The target is a DUF4926 domain-containing protein from Mucilaginibacter.

Target sequence: MNNEELIGQHVLVHPVLWDDPAEKNGEIGMITEADLADDVIRVKFEDQKYGFYGSDSLLVFRPSNDIYEQLKQNAGQLSAEQFKDLKNIALMLDYGKEPQLLKAMEMVRENPESLEDSMISLEDKLRNAEVRQVGR

Starting minibinder sequence: QVDEKLLDEAIDLVKKRLSPSIRREEVKEKVRNKVEKIFKKGIKSYSFSFKGYFFTVYIEGDLFLLTPRKQ

Predicted structure:
């Protein structure tokens, strides 16, 4: 994944980034600039303000396959609502358009119990994408 | 360029809030690298994570490193 492929993607600023000068911890924004060599990601928010983040401070969805594995392994430990939410997120990742993906991210923002099961850092996603660039 | 005295002062304050197992030199080098990169870009604030903590660097005349928060 390169700098241009990131532009336009939505991310969640990590909710526990309490001292973010932009005051955007837990907010959803869109990547407008990326410099992966220096690890500087510019994120623009709905109020037209922006912040700069390392890829490890931004959250993105896990691959849908990882979410399906979580559902299989943890089904007995999840509430019916958590299970339903994670399943819907995985389907949105596979088949959804941008409005559904944004809605899914809003759902996770409002229900932090699903955060760990559904999201990873952008840094981790970029690392994993290098392994999965084969095929088509 | 990064002022080494300001960097040392910021690291000394932050190190008190970190796990004892994290070496001062590791944190200092990480922060220095981040500050140098954002300074070249004219960026005044930047947030990242390192070793289970979130850091925020703020550059406005001086270098400030905000209190790290455990993840």
């Amino acid at each position: 994944m390169n700098n241009e492929e990131l532009i336009g993607q939505h991310v969640l600023v990590h909710p526990v980034l309490w001292d973010d000068p932009a005051e955007k911890n837990g907010e959803i924004g869109m990547i407008t600039e990326a410099d992966l060599a220096d690890d500087v990601i510019r994120v623009k928010f709905e109020d037209q303000k922006y912040g700069f983040y390392g890829s490890d401070s931004l959250l993105v969805f896990r691959p849908s396959n990882d979410i399906y594995e979580q559902l299989k392994q943890n089904a007995g430990q999840l509430s019916a609502e958590q299970f339903k939410d994670l399943k819907n997120i995985a389907l949105m990742l596979d088949y959804g358009k941008e409005p559904q993906l944004l809605k899914a991210m809003e759902m996770v923002r409002e229900n932090p119990e699903s955060l760990e099961d559904s999201m990873i850092s952008l840094e981790d996603k970029l690392r994993n994408a290098e392994v999965r660039q084969v095929g088509r | 360029q990064v002022d080494e005295k300001l960097l040392d002062e910021a690291i000394d304050l932050v190190k008190k809030r970190l796990s004892p197992s994290i070496r001062r030199e590791e944190v200092k080098e990480k922060v220095r690298n981040k500050v140098e990169k954002i300074f070249k870009k004219g960026i005044k604030s930047y947030s990242f994570s390192f070793k289970g903590y979130f850091f925020t660097v703020y550059i406005e005349g001086d270098l400030f490193l905000l209190t790290p928060r455990k993840q």

Every structure and binding outcome here is computed, with no measurement behind it.

## Variant 1: I43F

With I43F in place, the binder is predicted to fall far behind the starting design. I43 sits in a binder loop and rests against the target's F52. With phenylalanine there, we get no reliable model of the complex. Perhaps the ring is too bulky for this spot, and we keep isoleucine.

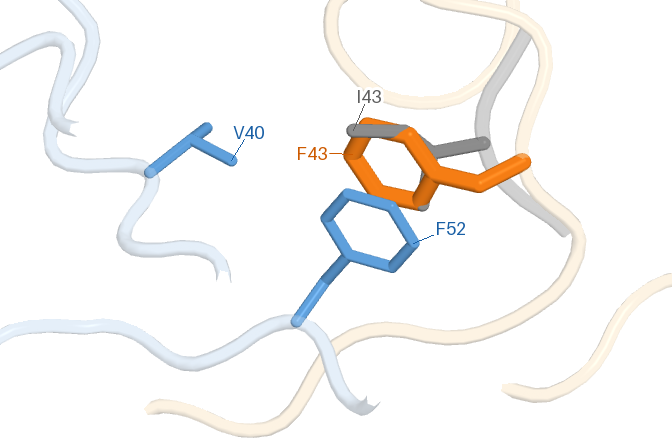
I43F beside the target's V40 and F52, with the old side chain in gray, the new one in orange and target residues in blue. Only one of the repeated predictions is pictured each time, with dashes for its possible hydrogen bonds; only those that persist from model to model count as bonds in the text.

## Variant 2: K41F

The K41F variant is predicted to be less able to bind the target. K41, on the binder's second helix, forms salt bridges with the target's D35 and D38 and touches V40. Phenylalanine has no charge to offer those aspartates, which may be why the complex cannot be placed with confidence. The starting design remains the current lead.

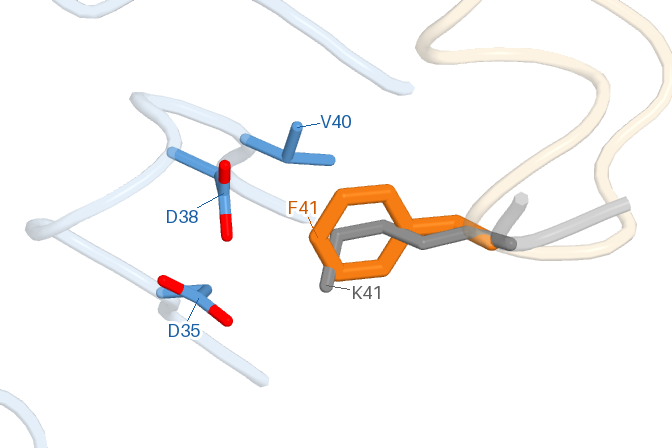
K41F with the target's D35, D38 and V40.

## Variant 3: D3N+S47A

Looking at D3N+S47A, the computed binding verdict is favorable. Binder position 3, in a loop, makes no lasting target contact either way. Position 47, on the first strand, keeps its backbone hydrogen bonds to the target's F52 and G54 and still nestles against L17 and Y53. The binder's T56 also gains contact with the target's D19.

Alanine may suit those nonpolar neighbors, or shedding a negative charge may help against an acidic target. We cannot separate the two swaps, and both enter the current lead.

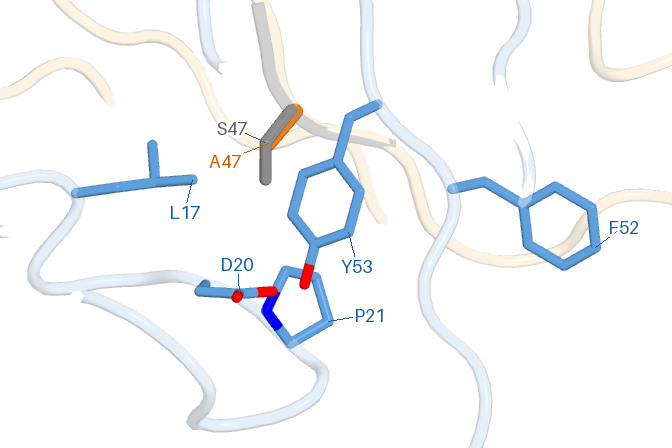
S47A with the target's L17, D20, P21, F52 and Y53.

## Variant 4: R69Q

Our model suggests that R69Q enhances recognition of the target. In the current lead, R69 on the third strand forms a salt bridge with the target's D19. Glutamine instead hydrogen-bonds to the backbone of the target's V16 and W18 and lies against W18, while the binder's Y58 loses touch with the target's P21.

An amide can both donate and accept hydrogen bonds, so it plausibly fits this loop's backbone well enough to repay the lost charge pair. We carry Q69 forward.

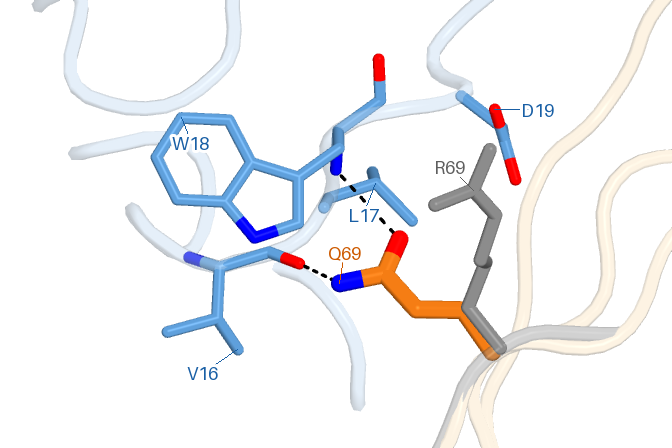
R69Q with the target's V16, L17, W18 and D19.

## Variant 5: S45E

Under S45E, the predicted affinity moves downward. Both side chains, on the binder's first strand, touch the target's P21, but the binder's T67 loses its contact with the target's D19. That target loop carries both D19 and D20, so another negative charge may be unwelcome nearby. Serine stays.

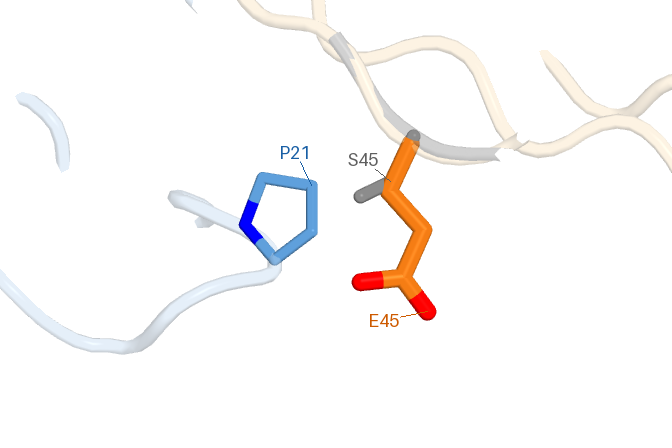
S45E beside the target's P21.

## Variant 6: S49G

S49G appears beneficial to binding in the model. This first-strand position keeps its backbone hydrogen bond to the target's D56, although glycine gives up the packing there. Elsewhere, the binder's K37 gains a salt bridge with the target's D38, and the binder's T56 and T67 gain hydrogen bonds to D19. Removing the side chain may let the binder settle more snugly, and G49 joins the current lead.

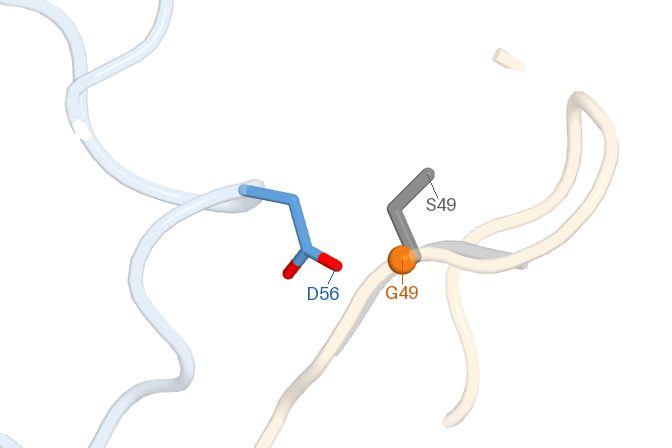
S49G beside the target's D56.

## Variant 7: K41L

With K41L in place, the binder is predicted to underperform the current lead by a wide margin. Leucine still touches the target's V40, but the salt bridges to D35 and D38 vanish. The binder's T56 and T67 also lose their hydrogen bonds to the target's D19. Two nonpolar replacements have now fared worse, which suggests that the charge matters, so we keep lysine.

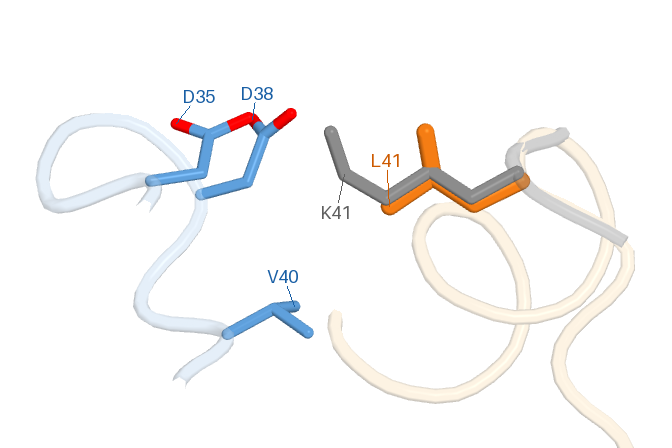
K41L with the target's D35, D38 and V40.

## Variant 8: A47T

The A47T variant is expected to bind less well. Threonine preserves the backbone pairing with the target's F52 and G54 and still touches L17. However, it loses alanine's contact with the target's Y53 and a backbone hydrogen bond to S57. Its branched side chain may crowd the paired strands, so alanine remains.

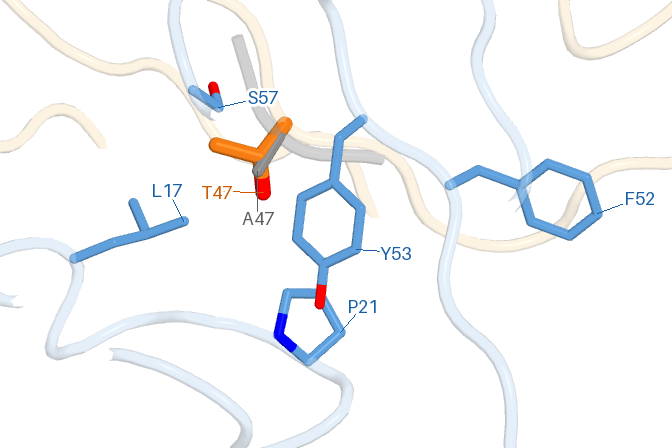
A47T with the target's L17, P21, F52, Y53 and S57.

## Variant 9: A47S

Looking at A47S, the predicted binding verdict is neutral. Restoring serine loses the contact with the target's Y53 but keeps the backbone bonds to F52, G54 and S57. A small, unbranched residue seems to be enough here, which also cautions us against crediting alanine alone for the D3N+S47A gain. The current lead keeps A47.

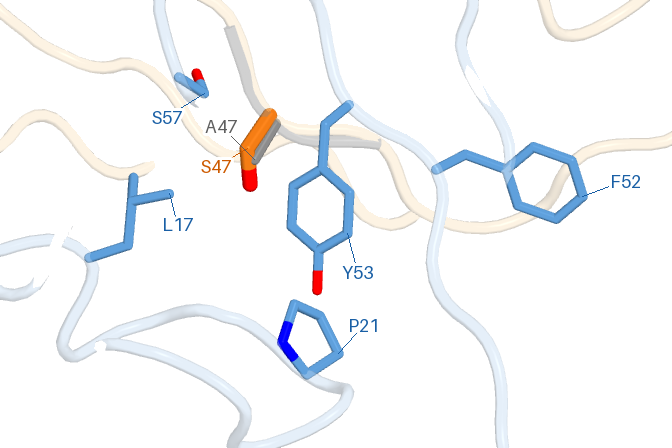
A47S with the target's L17, P21, F52, Y53 and S57.

## Variant 10: F48H

Our model suggests that F48H severely hinders recognition of the target. On the binder's first strand, either ring only grazes the target's G54, D56 and S57, so the contacts do not explain the drop. Phenylalanine may be supporting the binder's own fold, a job less suited to polar histidine. We retain F48.

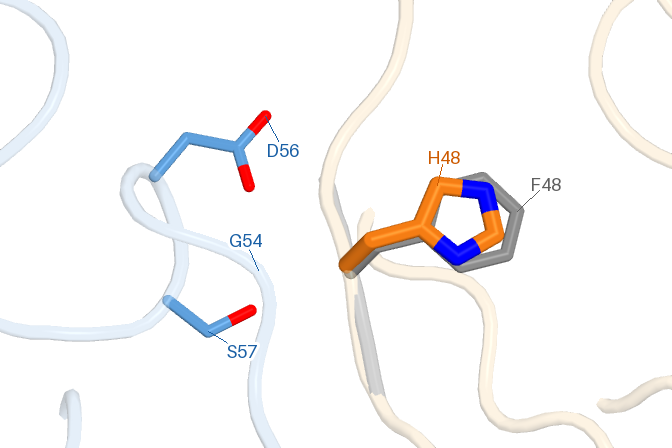
F48H with the target's G54, D56 and S57.

## Variant 11: K37E

Under K37E, the computed affinity drops sharply. K37, on the second helix, forms a salt bridge with the target's D38, and glutamate puts a negative charge beside that same aspartate. The binder's T56 and T67 lose their hydrogen bonds to the target's D19 as well. Repulsion is the likely cause, and lysine stays.

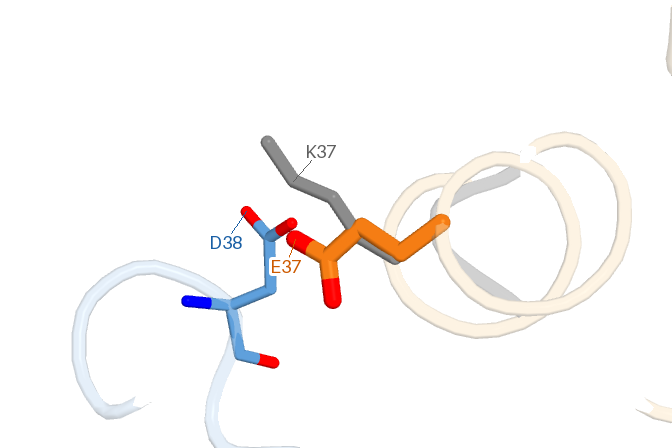
K37E beside the target's D38.

## Variant 12: K37R+Y46K

K37R+Y46K appears highly detrimental to predicted binding, and no dependable bound structure emerges. In the current lead, the binder's K37 pairs with the target's D38. Y46, on the first strand, lies against the target's V40, F52, Y53 and G54 and hydrogen-bonds to the backbone of D39.

Arginine preserves the charge at 37, so we might suspect the lost ring, but this pair cannot settle the question. Neither swap is kept.

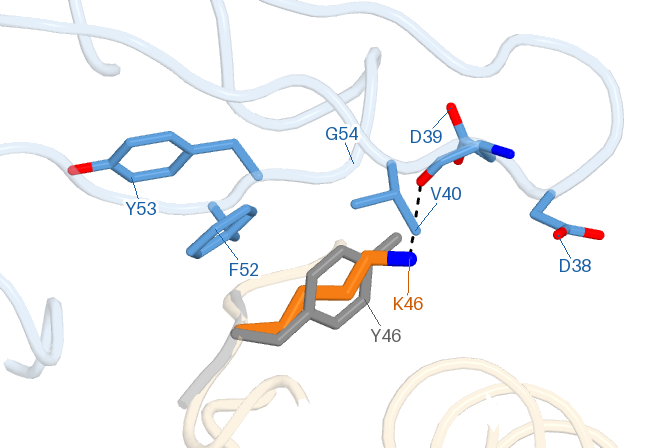
Y46K with the target's D38, D39, V40, F52, Y53 and G54.

## Variant 13: Y46H

With Y46H in place, the binder is predicted to trail the current lead. Histidine still meets the target's V40, F52 and Y53, and it hydrogen-bonds to the backbone of F52. Gone are tyrosine's contact with the target's G54 and its bond to the D39 backbone. The smaller, more polar ring probably fills this site less well, so Y46 remains.

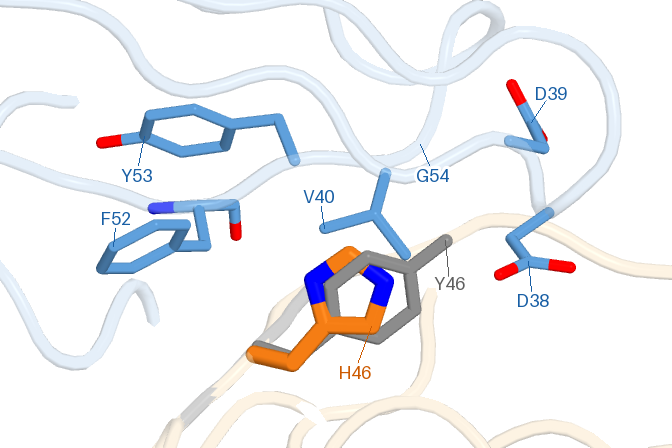
Y46H with the target's D38, D39, V40, F52, Y53 and G54.

## Variant 14: F54W

The F54W variant is expected to bind about as well as the current lead. From the binder's second strand, both rings cover the target's H14, V16 and L17. Tryptophan loses touch with the target's S57, and several hydrogen bonds shift or disappear elsewhere. This patch seems to accept a larger aromatic without rewarding it, and we stay with phenylalanine.

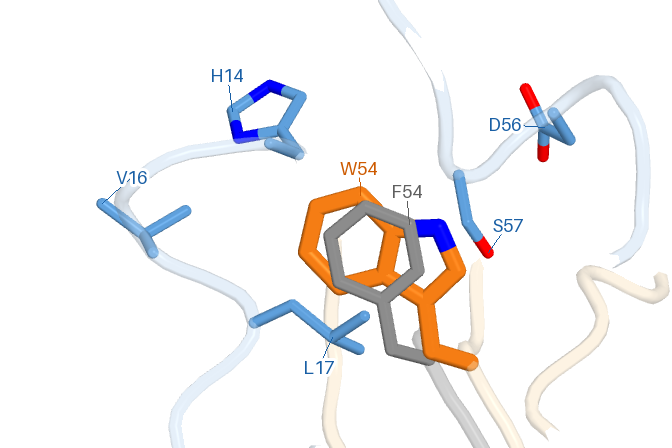
F54W with the target's H14, V16, L17, D56 and S57.

## Variant 15: F48L

Looking at F48L, the computed binding verdict is strongly unfavorable. Leucine just brushes the target's D56 and S57, and the binder's K34 loses its salt bridge with the target's D39. Since nonpolar leucine fares badly too, polarity alone is unlikely to explain the histidine result. Phenylalanine's size and shape may hold the binder's strand in position, and it stays.

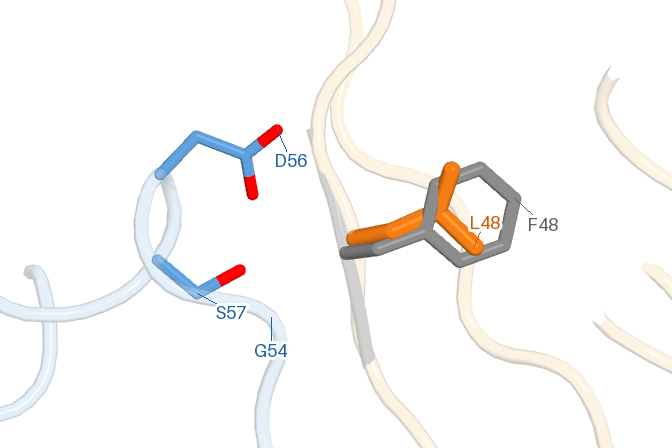
F48L with the target's G54, D56 and S57.

## Variant 16: P68V

Our model suggests that P68V improves recognition of the target. Proline, on the third strand, has no steady target contact, and valine only skims the target's D19. The binder's T56 even loses its hydrogen bond to that aspartate, so the contacts offer no explanation. Valine favors strands and restores a backbone NH, which may steady the binder's sheet. V68 enters the current lead.

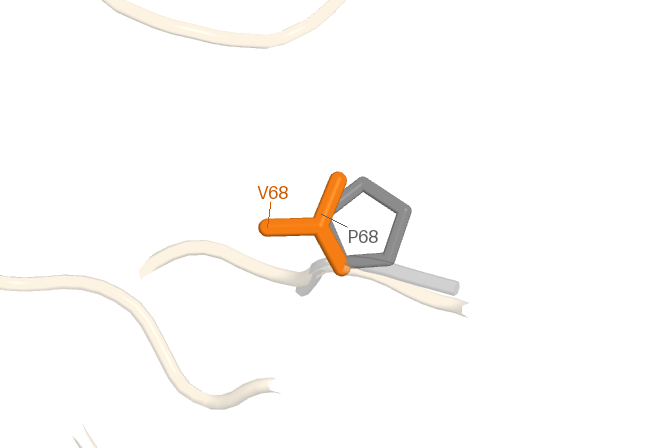
P68V, with no target residue close enough to be drawn.

## Variant 17: S45D+Y46N

Under S45D+Y46N, the predicted affinity falls steeply. Binder position 45 still touches the target's P21. Asparagine at 46 hydrogen-bonds to the backbone of the target's F52, but loses all of tyrosine's packing and its bond to D39. The added acid and the missing ring both echo earlier setbacks, so either could contribute, and we keep neither swap.

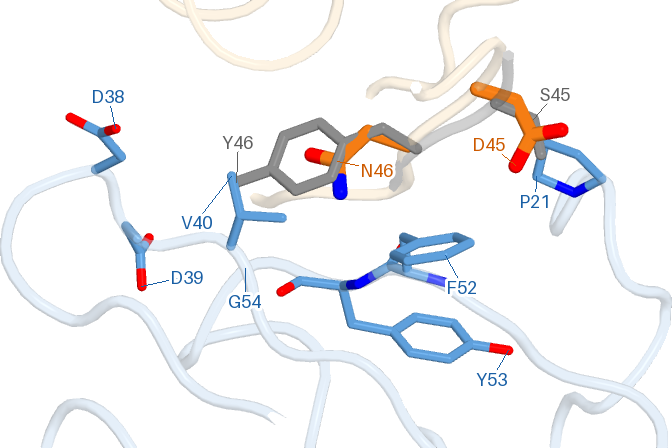
S45D+Y46N with the target's P21, D38, D39, V40, F52, Y53 and G54.

## Variant 18: K70P

K70P appears inconsequential for binding in the model. Neither residue makes a lasting target contact from this third-strand position. So close to the end of the binder's chain, proline may have little structure to disturb. The current lead is unchanged.

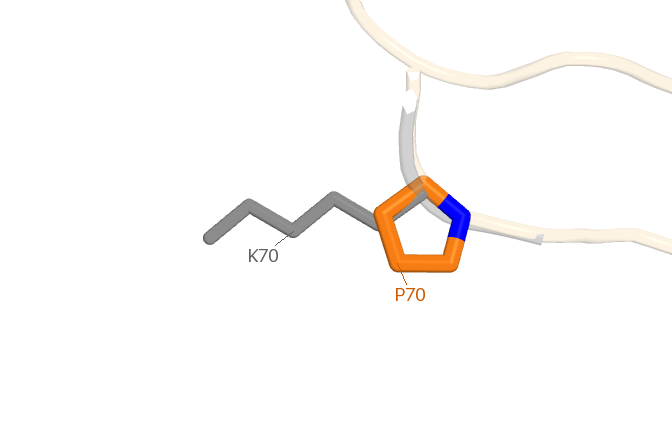
K70P, with no target residue near enough to be shown.

## Variant 19: I43L+Q69I

With I43L+Q69I in place, the binder is predicted to underperform the current lead. Leucine at 43 still touches the target's F52. Isoleucine at 69 rests on the target's W18 and D19, but cannot make glutamine's hydrogen bonds to the backbone of V16, W18 and D19. That loss is a plausible cause, though the swaps are not tested separately. Neither is adopted.

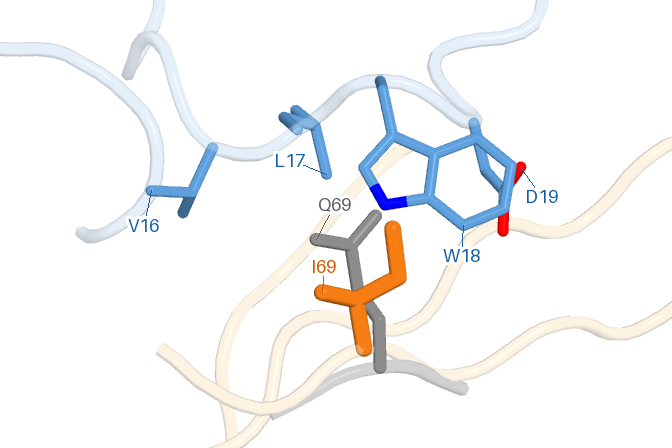
Q69I with the target's V16, L17, W18 and D19.

## What the target wants

Our best design carries D3N+S47A+S49G+P68V+R69Q. It is predicted to bind far better than the starting design, with a confidently modelled interface.

Final sequence: QVNEKLLDEAIDLVKKRLSPSIRREEVKEKVRNKVEKIFKKGIKSYAFGFKGYFFTVYIEGDLFLLTVQKQ

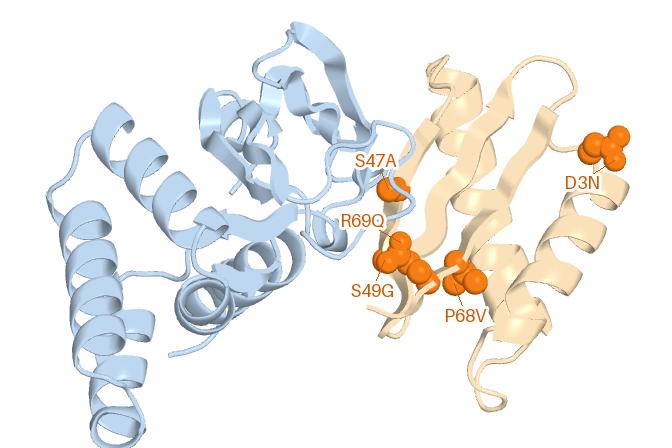
The whole final complex, with the target in pale blue, the binder in pale orange and the side chains that differ from the start as orange spheres.

The predictions favor a binder strand that pairs with the target's backbone at F52 and G54. Along that strand, they favor tyrosine at 46 against the target's V40, F52 and Y53, a small unbranched residue at 47, and glycine at 49. Next door, the binder's I43 covers the target's F52.

On the second helix, they favor positive charge, with the binder's K34, K37 and K41 meeting the target's D35, D38 and D39. At the target loop running from H14 to P21, they favor an aromatic at binder position 54 and glutamine at 69 to bond with the backbone, while the binder's T56 and T67 contact D19. Phenylalanine at 48 and valine at 68 are also preferred, possibly for the binder's own structure.

The changes to avoid, according to these predictions, are acids at binder positions 37 and 45, nonpolar replacements at 41, a bulky ring at 43, branching at 47, and smaller side chains in place of Y46 or F48.